# Side-chain substitutions in a minibinder against a DUF1476 protein

The target is a DUF1476 domain-containing protein from Pseudomonadota.

Target sequence: MSSFDDRKKGFEGKFAHDEEAIFKINAKRNKLLGEWVADKLKKTDKDKEDYILEVIKSDMVEPGDEDVFRKIKNDLLQAGFENIDEEIKNKMNELMEAAKKAFS

Starting binder sequence: SREYRRRIFEVFMRGANNVFEAAKRRGKVDIILALDYLFKIKKAVERALREGMSPEQVERILKGLLAEYEAKARQ

Predicted complex (target, then binder):
Amino acid sequence: MSSFDDRKKGFEGKFAHDEEAIFKINAKRNKLLGEWVADKLKKTDKDKEDYILEVIKSDMVEPGDEDVFRKIKNDLLQAGFENIDEEIKNKMNELMEAAKKAFS
Amino acid sequence: SREYRRRIFEVFMRGANNVFEAAKRRGKVDIILALDYLFKIKKAVERALREGMSPEQVERILKGLLAEYEAKARQ
Repeated sequence: MSSFDDRKKGFEGKFAHDEEAIFKINAKRNKLLGEWVADKLKKTDKDKEDYILEVIKSDMVEPGDEDVFRKIKNDLLQAGFENIDEEIKNKMNELMEAAKKAFS
Repeated sequence: SREYRRRIFEVFMRGANNVFEAAKRRGKVDIILALDYLFKIKKAVERALREGMSPEQVERILKGLLAEYEAKARQ
């Protein structure tokens, strides 16, 4: 009885902390990702900050990484980059780990 | 209710954008405080959807959160 109740309370508490942490980690990852793409697109100063915000906003409407991946891929393709899917996916994974360290 | 959810998400996105624009106006790229308030906005919208709050009520709540963010950012 108590172990079941303790497990339920622990799960609910962890889920609440995980939700906020996941939200912040994802937003930080998307900030880092926007910085990386902005640098590839040669954006600086205000243009870079605006682009970073667009990347963060692209992932806020729907769950999952598909919307942010699609946005970045389209932006890079329009700038003339090719064969970029693996580079983007690898960078997204790398920056997710960096974002986790920033909120540890 | 599809239309209701659409109107609520429009209010949500406007509220989130307002926090980011306030951060830009202050010349800061420190997103950490802005993220705290984006999360508060997200939770307020989730409550609004659960309780069926009007878009006008939600907008008032989000304006309050923006004012809190701006006050904290001045510190």

Every structure and every shift in binding described here is a computational prediction, and none has been checked by experiment.

## Gln57→Glu

The starting design is the first parent, the best design so far against which a mutant is compared. Its Gln57, on helix 3, has no lasting contact with the target. What does a negative charge do here?

Prediction: Computed binding is essentially unchanged, and the parent stays. Glutamate also makes no steady contact, probably because this position lies away from the interface.

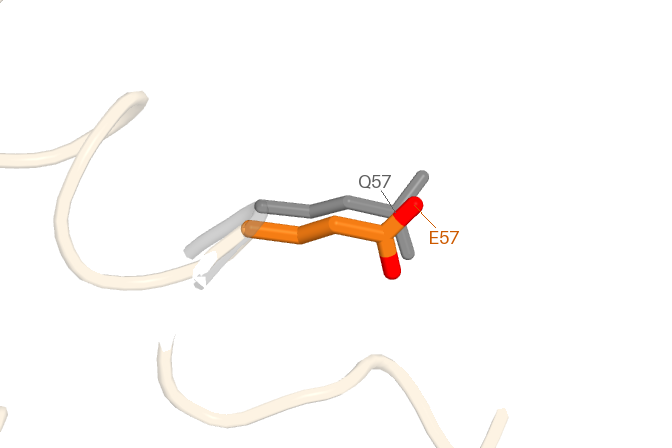
Gln57→Glu, with the old side chain gray and the new one orange; target residues, blue in these close-ups, are too distant to appear. Here and below, any dashes link polar atoms that lie close in one sampled model; the text counts only contacts that most of the models share.

## Phe39→Tyr

On binder helix 2, Phe39 rests against the target's Glu19, Glu20 and Phe23. Does a hydroxyl on the ring matter?

Prediction: The mutant ranks level with the parent and is not kept. Tyrosine touches the same residues, suggesting that the shared ring does the work.

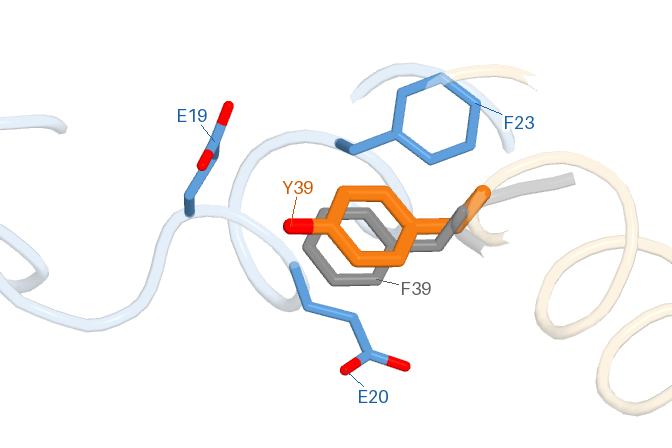
Phe39→Tyr beside target Glu19, Glu20 and Phe23.

## Lys42→Gln

Binder Lys42, on helix 2, forms a salt bridge with target Glu19 and leans on target Phe23. How does neutral glutamine compare?

Prediction: The calculation has no real preference, so lysine remains. Gln42 loses the salt bridge and only grazes Phe23. The binder also shifts: its Phe20 reaches target Lys57 and Met60, while its Phe12 leaves Met60. Gains and losses across the interface may cancel.

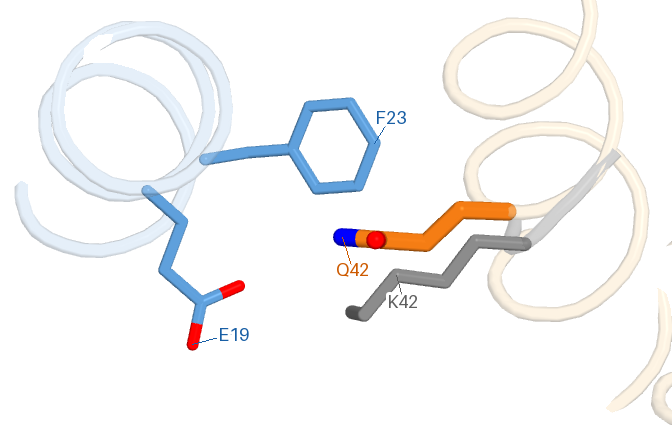
Lys42→Gln with target Glu19 and Phe23.

## Leu35→Tyr

Leu35, on binder helix 2, lies against target Lys24 and Ala27. What happens with a larger, aromatic side chain?

Prediction: Computed binding holds steady, and leucine stays. Tyrosine keeps those contacts, adds target Lys28 and Phe103, and hydrogen-bonds to the backbone of Ala27. The contacts do not explain why this extra reach brings no benefit.

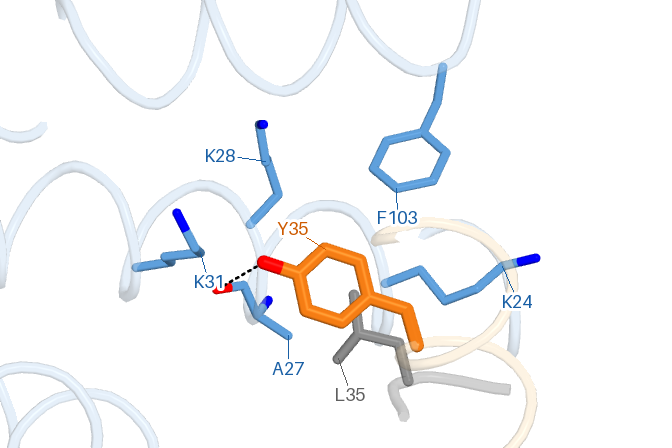
Leu35→Tyr among target Lys24, Ala27, Lys28, Lys31 and Phe103.

## Phe20→Val

On binder helix 1, Phe20 meets the hydrophobic target residues Leu53 and Ile56. How does the much smaller valine fare?

Prediction: The mutant is far more likely to bind, by the model, and becomes the parent. The binder settles into a different pose, with Val20 against target Lys57. Binder Phe12 gains target Val61, and binder Lys24 makes a backbone hydrogen bond with target Lys46. Some contacts go, including the salt bridge from binder Asp36 to target Lys24.

A plausible reading is that the bulky ring props the binder in a less favorable position. A hydrophobic contact can look sensible locally while limiting the overall fit.

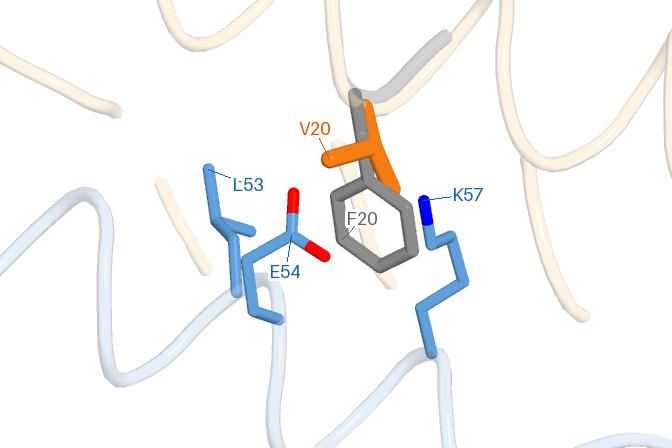
Phe20→Val with target Leu53, Glu54 and Lys57, the old binder overlaid on the new pose.

## Val29→Asp

In the new parent, the binder's loop residue Val29 nestles against target Lys46, Glu49 and Leu53, with a backbone hydrogen bond to Glu49. What does aspartate do in its place?

Prediction: Computed binding goes down sharply, so valine is retained. Asp29 holds no steady contact with the target. Its carboxylate is probably a poor partner for nonpolar Leu53 and may be repelled by Glu49.

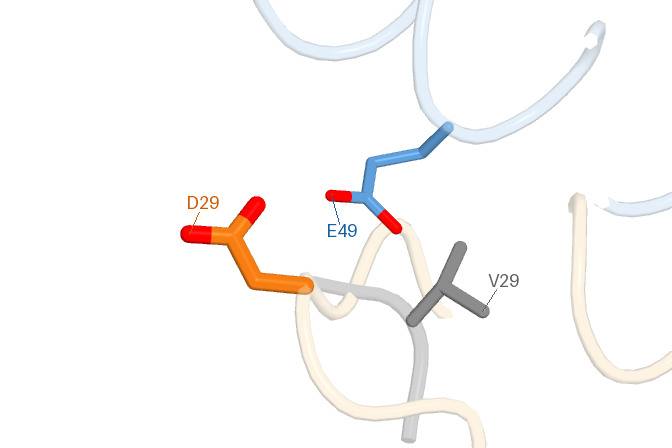
Val29→Asp with target Glu49, the old binder superimposed on the new pose.

## Leu38→Lys

Binder Leu38, on helix 2, now sits against target Met60. What is the effect of a flexible, positively charged lysine?

Prediction: This substitution is strongly disfavored by the calculation and is dropped. The model cannot place the mutant reliably on the target, so there are no new contacts to interpret. The likely problem is the cost of taking a charge out of water and pressing it against a hydrophobic surface.

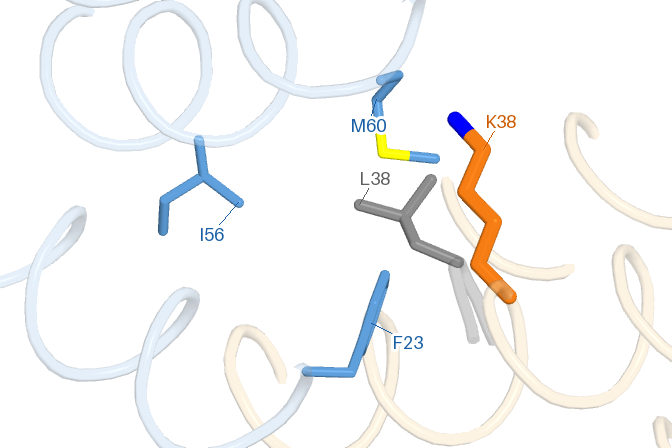
Leu38→Lys with target Phe23, Ile56 and Met60.

## Ala16→Val

Ala16, on binder helix 1, makes no consistent contact with the target. Does a larger, branched side chain change anything?

Prediction: Valine is predicted to boost binding greatly, and it joins Val20 in the parent. Val16 reaches target Lys57 and Met60, although binder Phe12 loses target Val61. It seems to fill space that alanine leaves empty, offering nonpolar surface to the methionine and the hydrocarbon stem of the lysine.

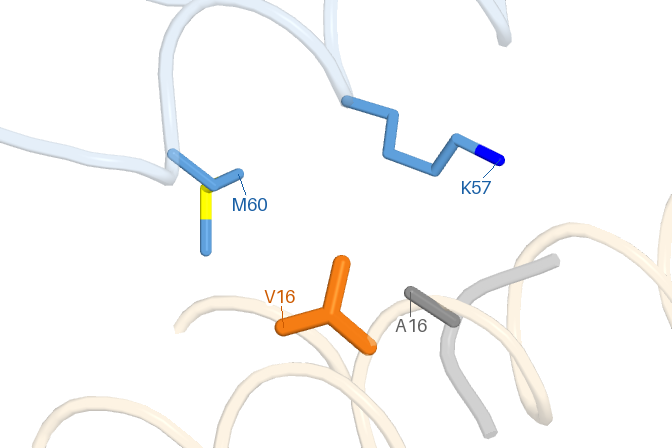
Ala16→Val next to target Lys57 and Met60.

## Leu35→Tyr alongside Val16 and Val20

In the current parent, binder Leu35 touches target Ala27 and Ile56. How does tyrosine do in these surroundings?

Prediction: The mutant ranks worse, and leucine is kept. Tyr35 holds both contacts and adds target Phe23. Elsewhere, binder Ala23 gains target Leu53, but binder Val16 loses target Lys57 and binder Val29 loses target Lys46.

The ring may be harder to accommodate in this pose than in the starting one, where it faces a different set of neighbors. A substitution's effect depends on the parent that receives it.

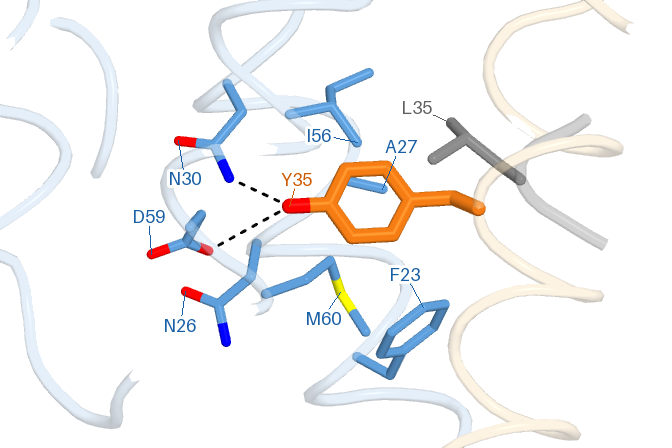
Leu35→Tyr among target Phe23, Asn26, Ala27, Asn30, Ile56, Asp59 and Met60.

## Ala34→Phe

Ala34, on binder helix 2, only brushes target Leu53. What follows when its methyl group gains a phenyl ring?

Prediction: Computed binding goes up, and Phe34 is carried forward with the two valines. The ring lies against target Leu53 and Ile56, the pair that binder Phe20 touches in the starting design. Binder Leu35 and Asp36 regain their contacts with target Lys24, while target Lys57, Lys46 and Ile52 lose touch with binder Val16, Val29 and Ile31, respectively.

This hydrophobic patch appears to suit an aromatic ring better when it comes from helix 2 than from helix 1.

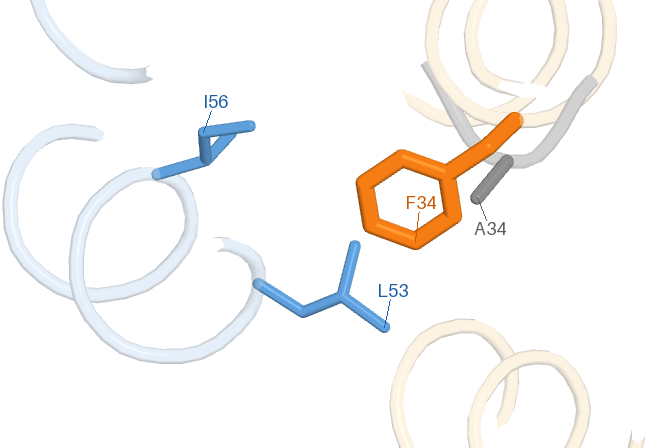
Ala34→Phe with target Leu53 and Ile56.

## Phe12→Tyr

Phe12, on binder helix 1, rests on target Met60. What difference does tyrosine make?

Prediction: The mutant is about as likely to bind as the parent, by the model, and is set aside. Tyr12 still touches Met60 and adds a hydrogen bond to its backbone, while binder Lys43 loses its packing against target Glu19. The new bond may only repay the cost of giving up bonds to water.

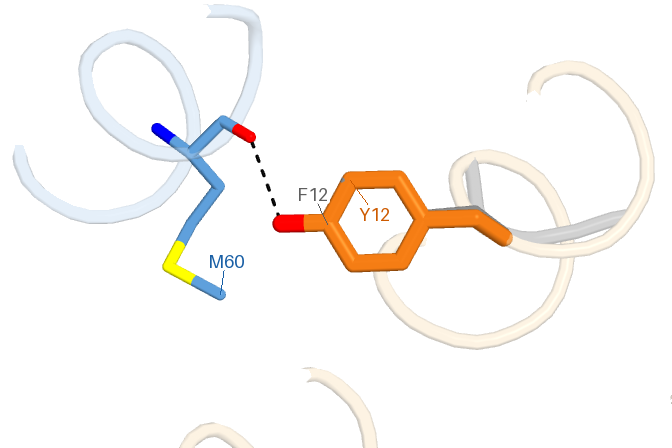
Phe12→Tyr beside target Met60.

## Gln57→Glu alongside Val16, Val20 and Phe34

Binder Gln57 still has no regular partner on the target. Does glutamate behave differently in this parent?

Prediction: The ranking barely moves, and glutamine stays. Glu57 again finds no steady contact, consistent with a position outside the interface in both poses.

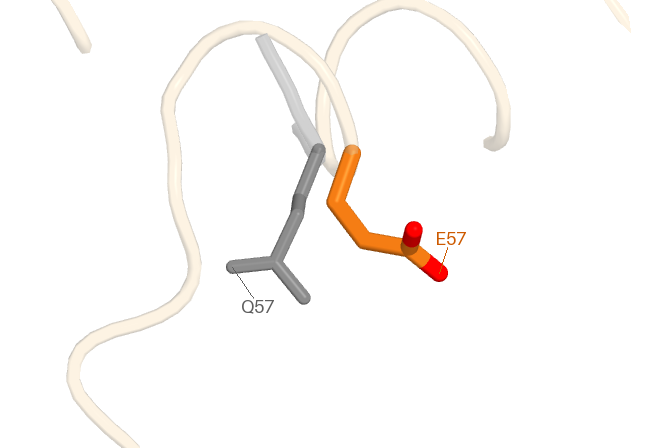
Gln57→Glu, with no target residue near enough to draw.

## Glu46→Asp

Glu46, on binder helix 2, sits near another negative charge, target Glu19. What does shortening the side chain do?

Prediction: Computed binding stays about where it is, as does the parent. Asp46 remains close to Glu19, so any repulsion presumably persists.

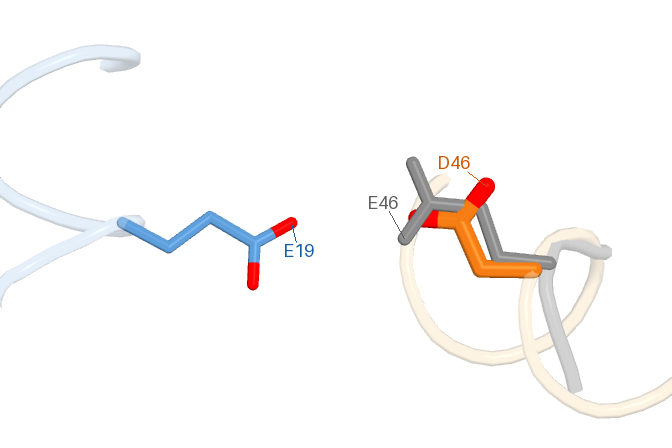
Glu46→Asp near target Glu19.

## Glu21→Asp

On binder helix 1, Glu21 lies close to the similarly charged target Glu54. How does the shorter acid fare here?

Prediction: The calculation favors neither design, so glutamate remains. Asp21 is no longer consistently near Glu54, and binder Val16 regains target Lys57. The original repulsion may be mild, as it often is between charges exposed to water.

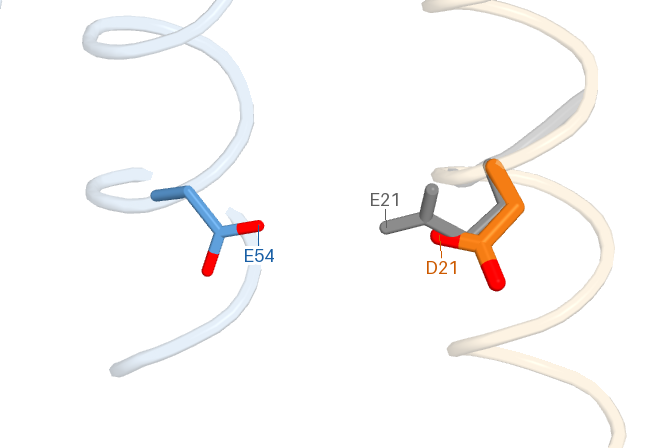
Glu21→Asp with target Glu54.

## Arg26→Leu

The binder's loop residue Arg26 makes only glancing contact with target Lys46. What comes of trading its charge for a hydrophobic side chain?

Prediction: The two designs rank about the same, and arginine is retained. Leu26 has no lasting target contact, so there is probably little to gain or lose.

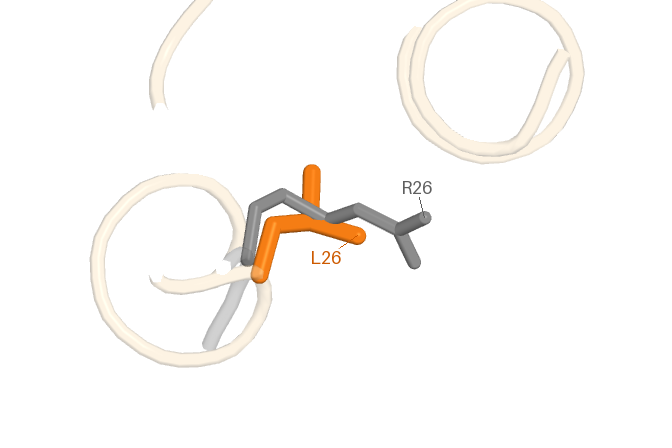
Arg26→Leu, with no target residue within drawing distance.

## Phe39→Tyr alongside Val16, Val20 and Phe34

Binder Phe39 still lies against target Glu19, Glu20 and Phe23. Does the hydroxyl matter in the present pose?

Prediction: There is no clear change in computed binding, and the parent stands. Tyr39 lets go of Glu19 but keeps Glu20 and Phe23. In both parents, either ring seems to serve.

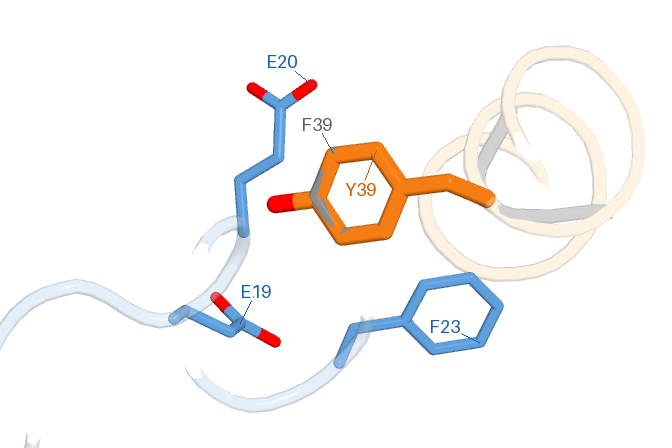
Phe39→Tyr with target Glu19, Glu20 and Phe23.

## Lys43→His

Lys43, on binder helix 2, lies along target Glu19 and forms a salt bridge with it. How does the shorter, mostly neutral histidine compare?

Prediction: The mutant ranks alongside the parent and is not adopted. His43 only skims Glu19. Neighboring binder Lys42 also pairs with that glutamate, which may make the lost bridge dispensable.

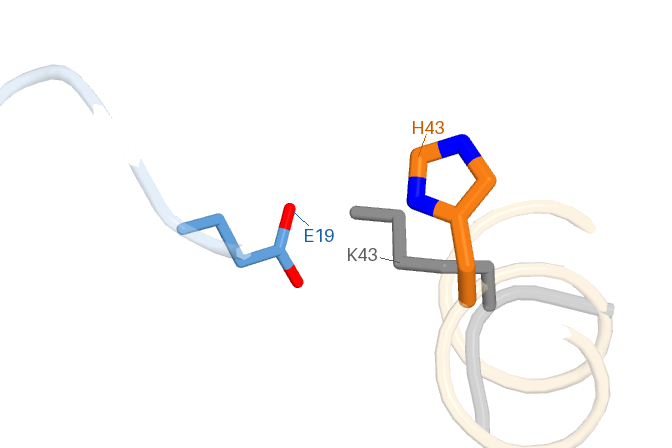
Lys43→His beside target Glu19.

## Ala16→Val + Phe20→Val + Ala34→Phe

The best design of the series carries these three substitutions. It ranks far better than the starting design, and its interface is predicted with confidence.

Final binder sequence: SREYRRRIFEVFMRGVNNVVEAAKRRGKVDIILFLDYLFKIKKAVERALREGMSPEQVERILKGLLAEYEAKARQ

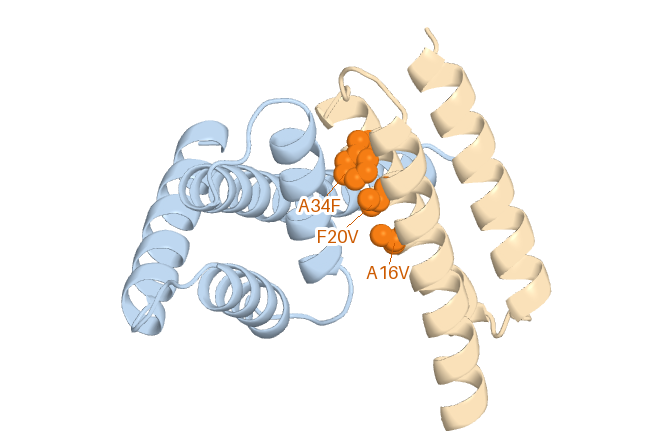
The whole final complex, with the target pale blue, the binder pale orange, and the side chains of Val16, Val20 and Phe34 as orange spheres.

## What this target wants from a binder

The predictions favor well-sized nonpolar side chains along the target's Leu53, Ile56, Lys57, Met60 and Val61. On binder helix 1, that means compact valines at positions 16 and 20, with an aromatic ring at 12 against target Met60. Binder Phe9 and Met13 cover target Val61, though neither is varied here. In the binder's loop and helix 2, the preferred residues are Val29, a large ring at 34, and leucines at 35 and 38.

Around target Glu19, Glu20 and Phe23, the calculation accepts phenylalanine or tyrosine at binder position 39. Polar contacts appear less decisive: either salt bridge from binder Lys42 or Lys43 can go individually with little predicted cost, and added tyrosine hydrogen bonds bring no computed gain.

The substitutions to avoid, by the model, are those that put charge into hydrophobic contacts, as aspartate at binder position 29 and lysine at 38 do. The predictions also disfavor too much bulk, such as phenylalanine at 20 or tyrosine at 35 once the valines are in place, and too little, such as alanine at 16 or 34.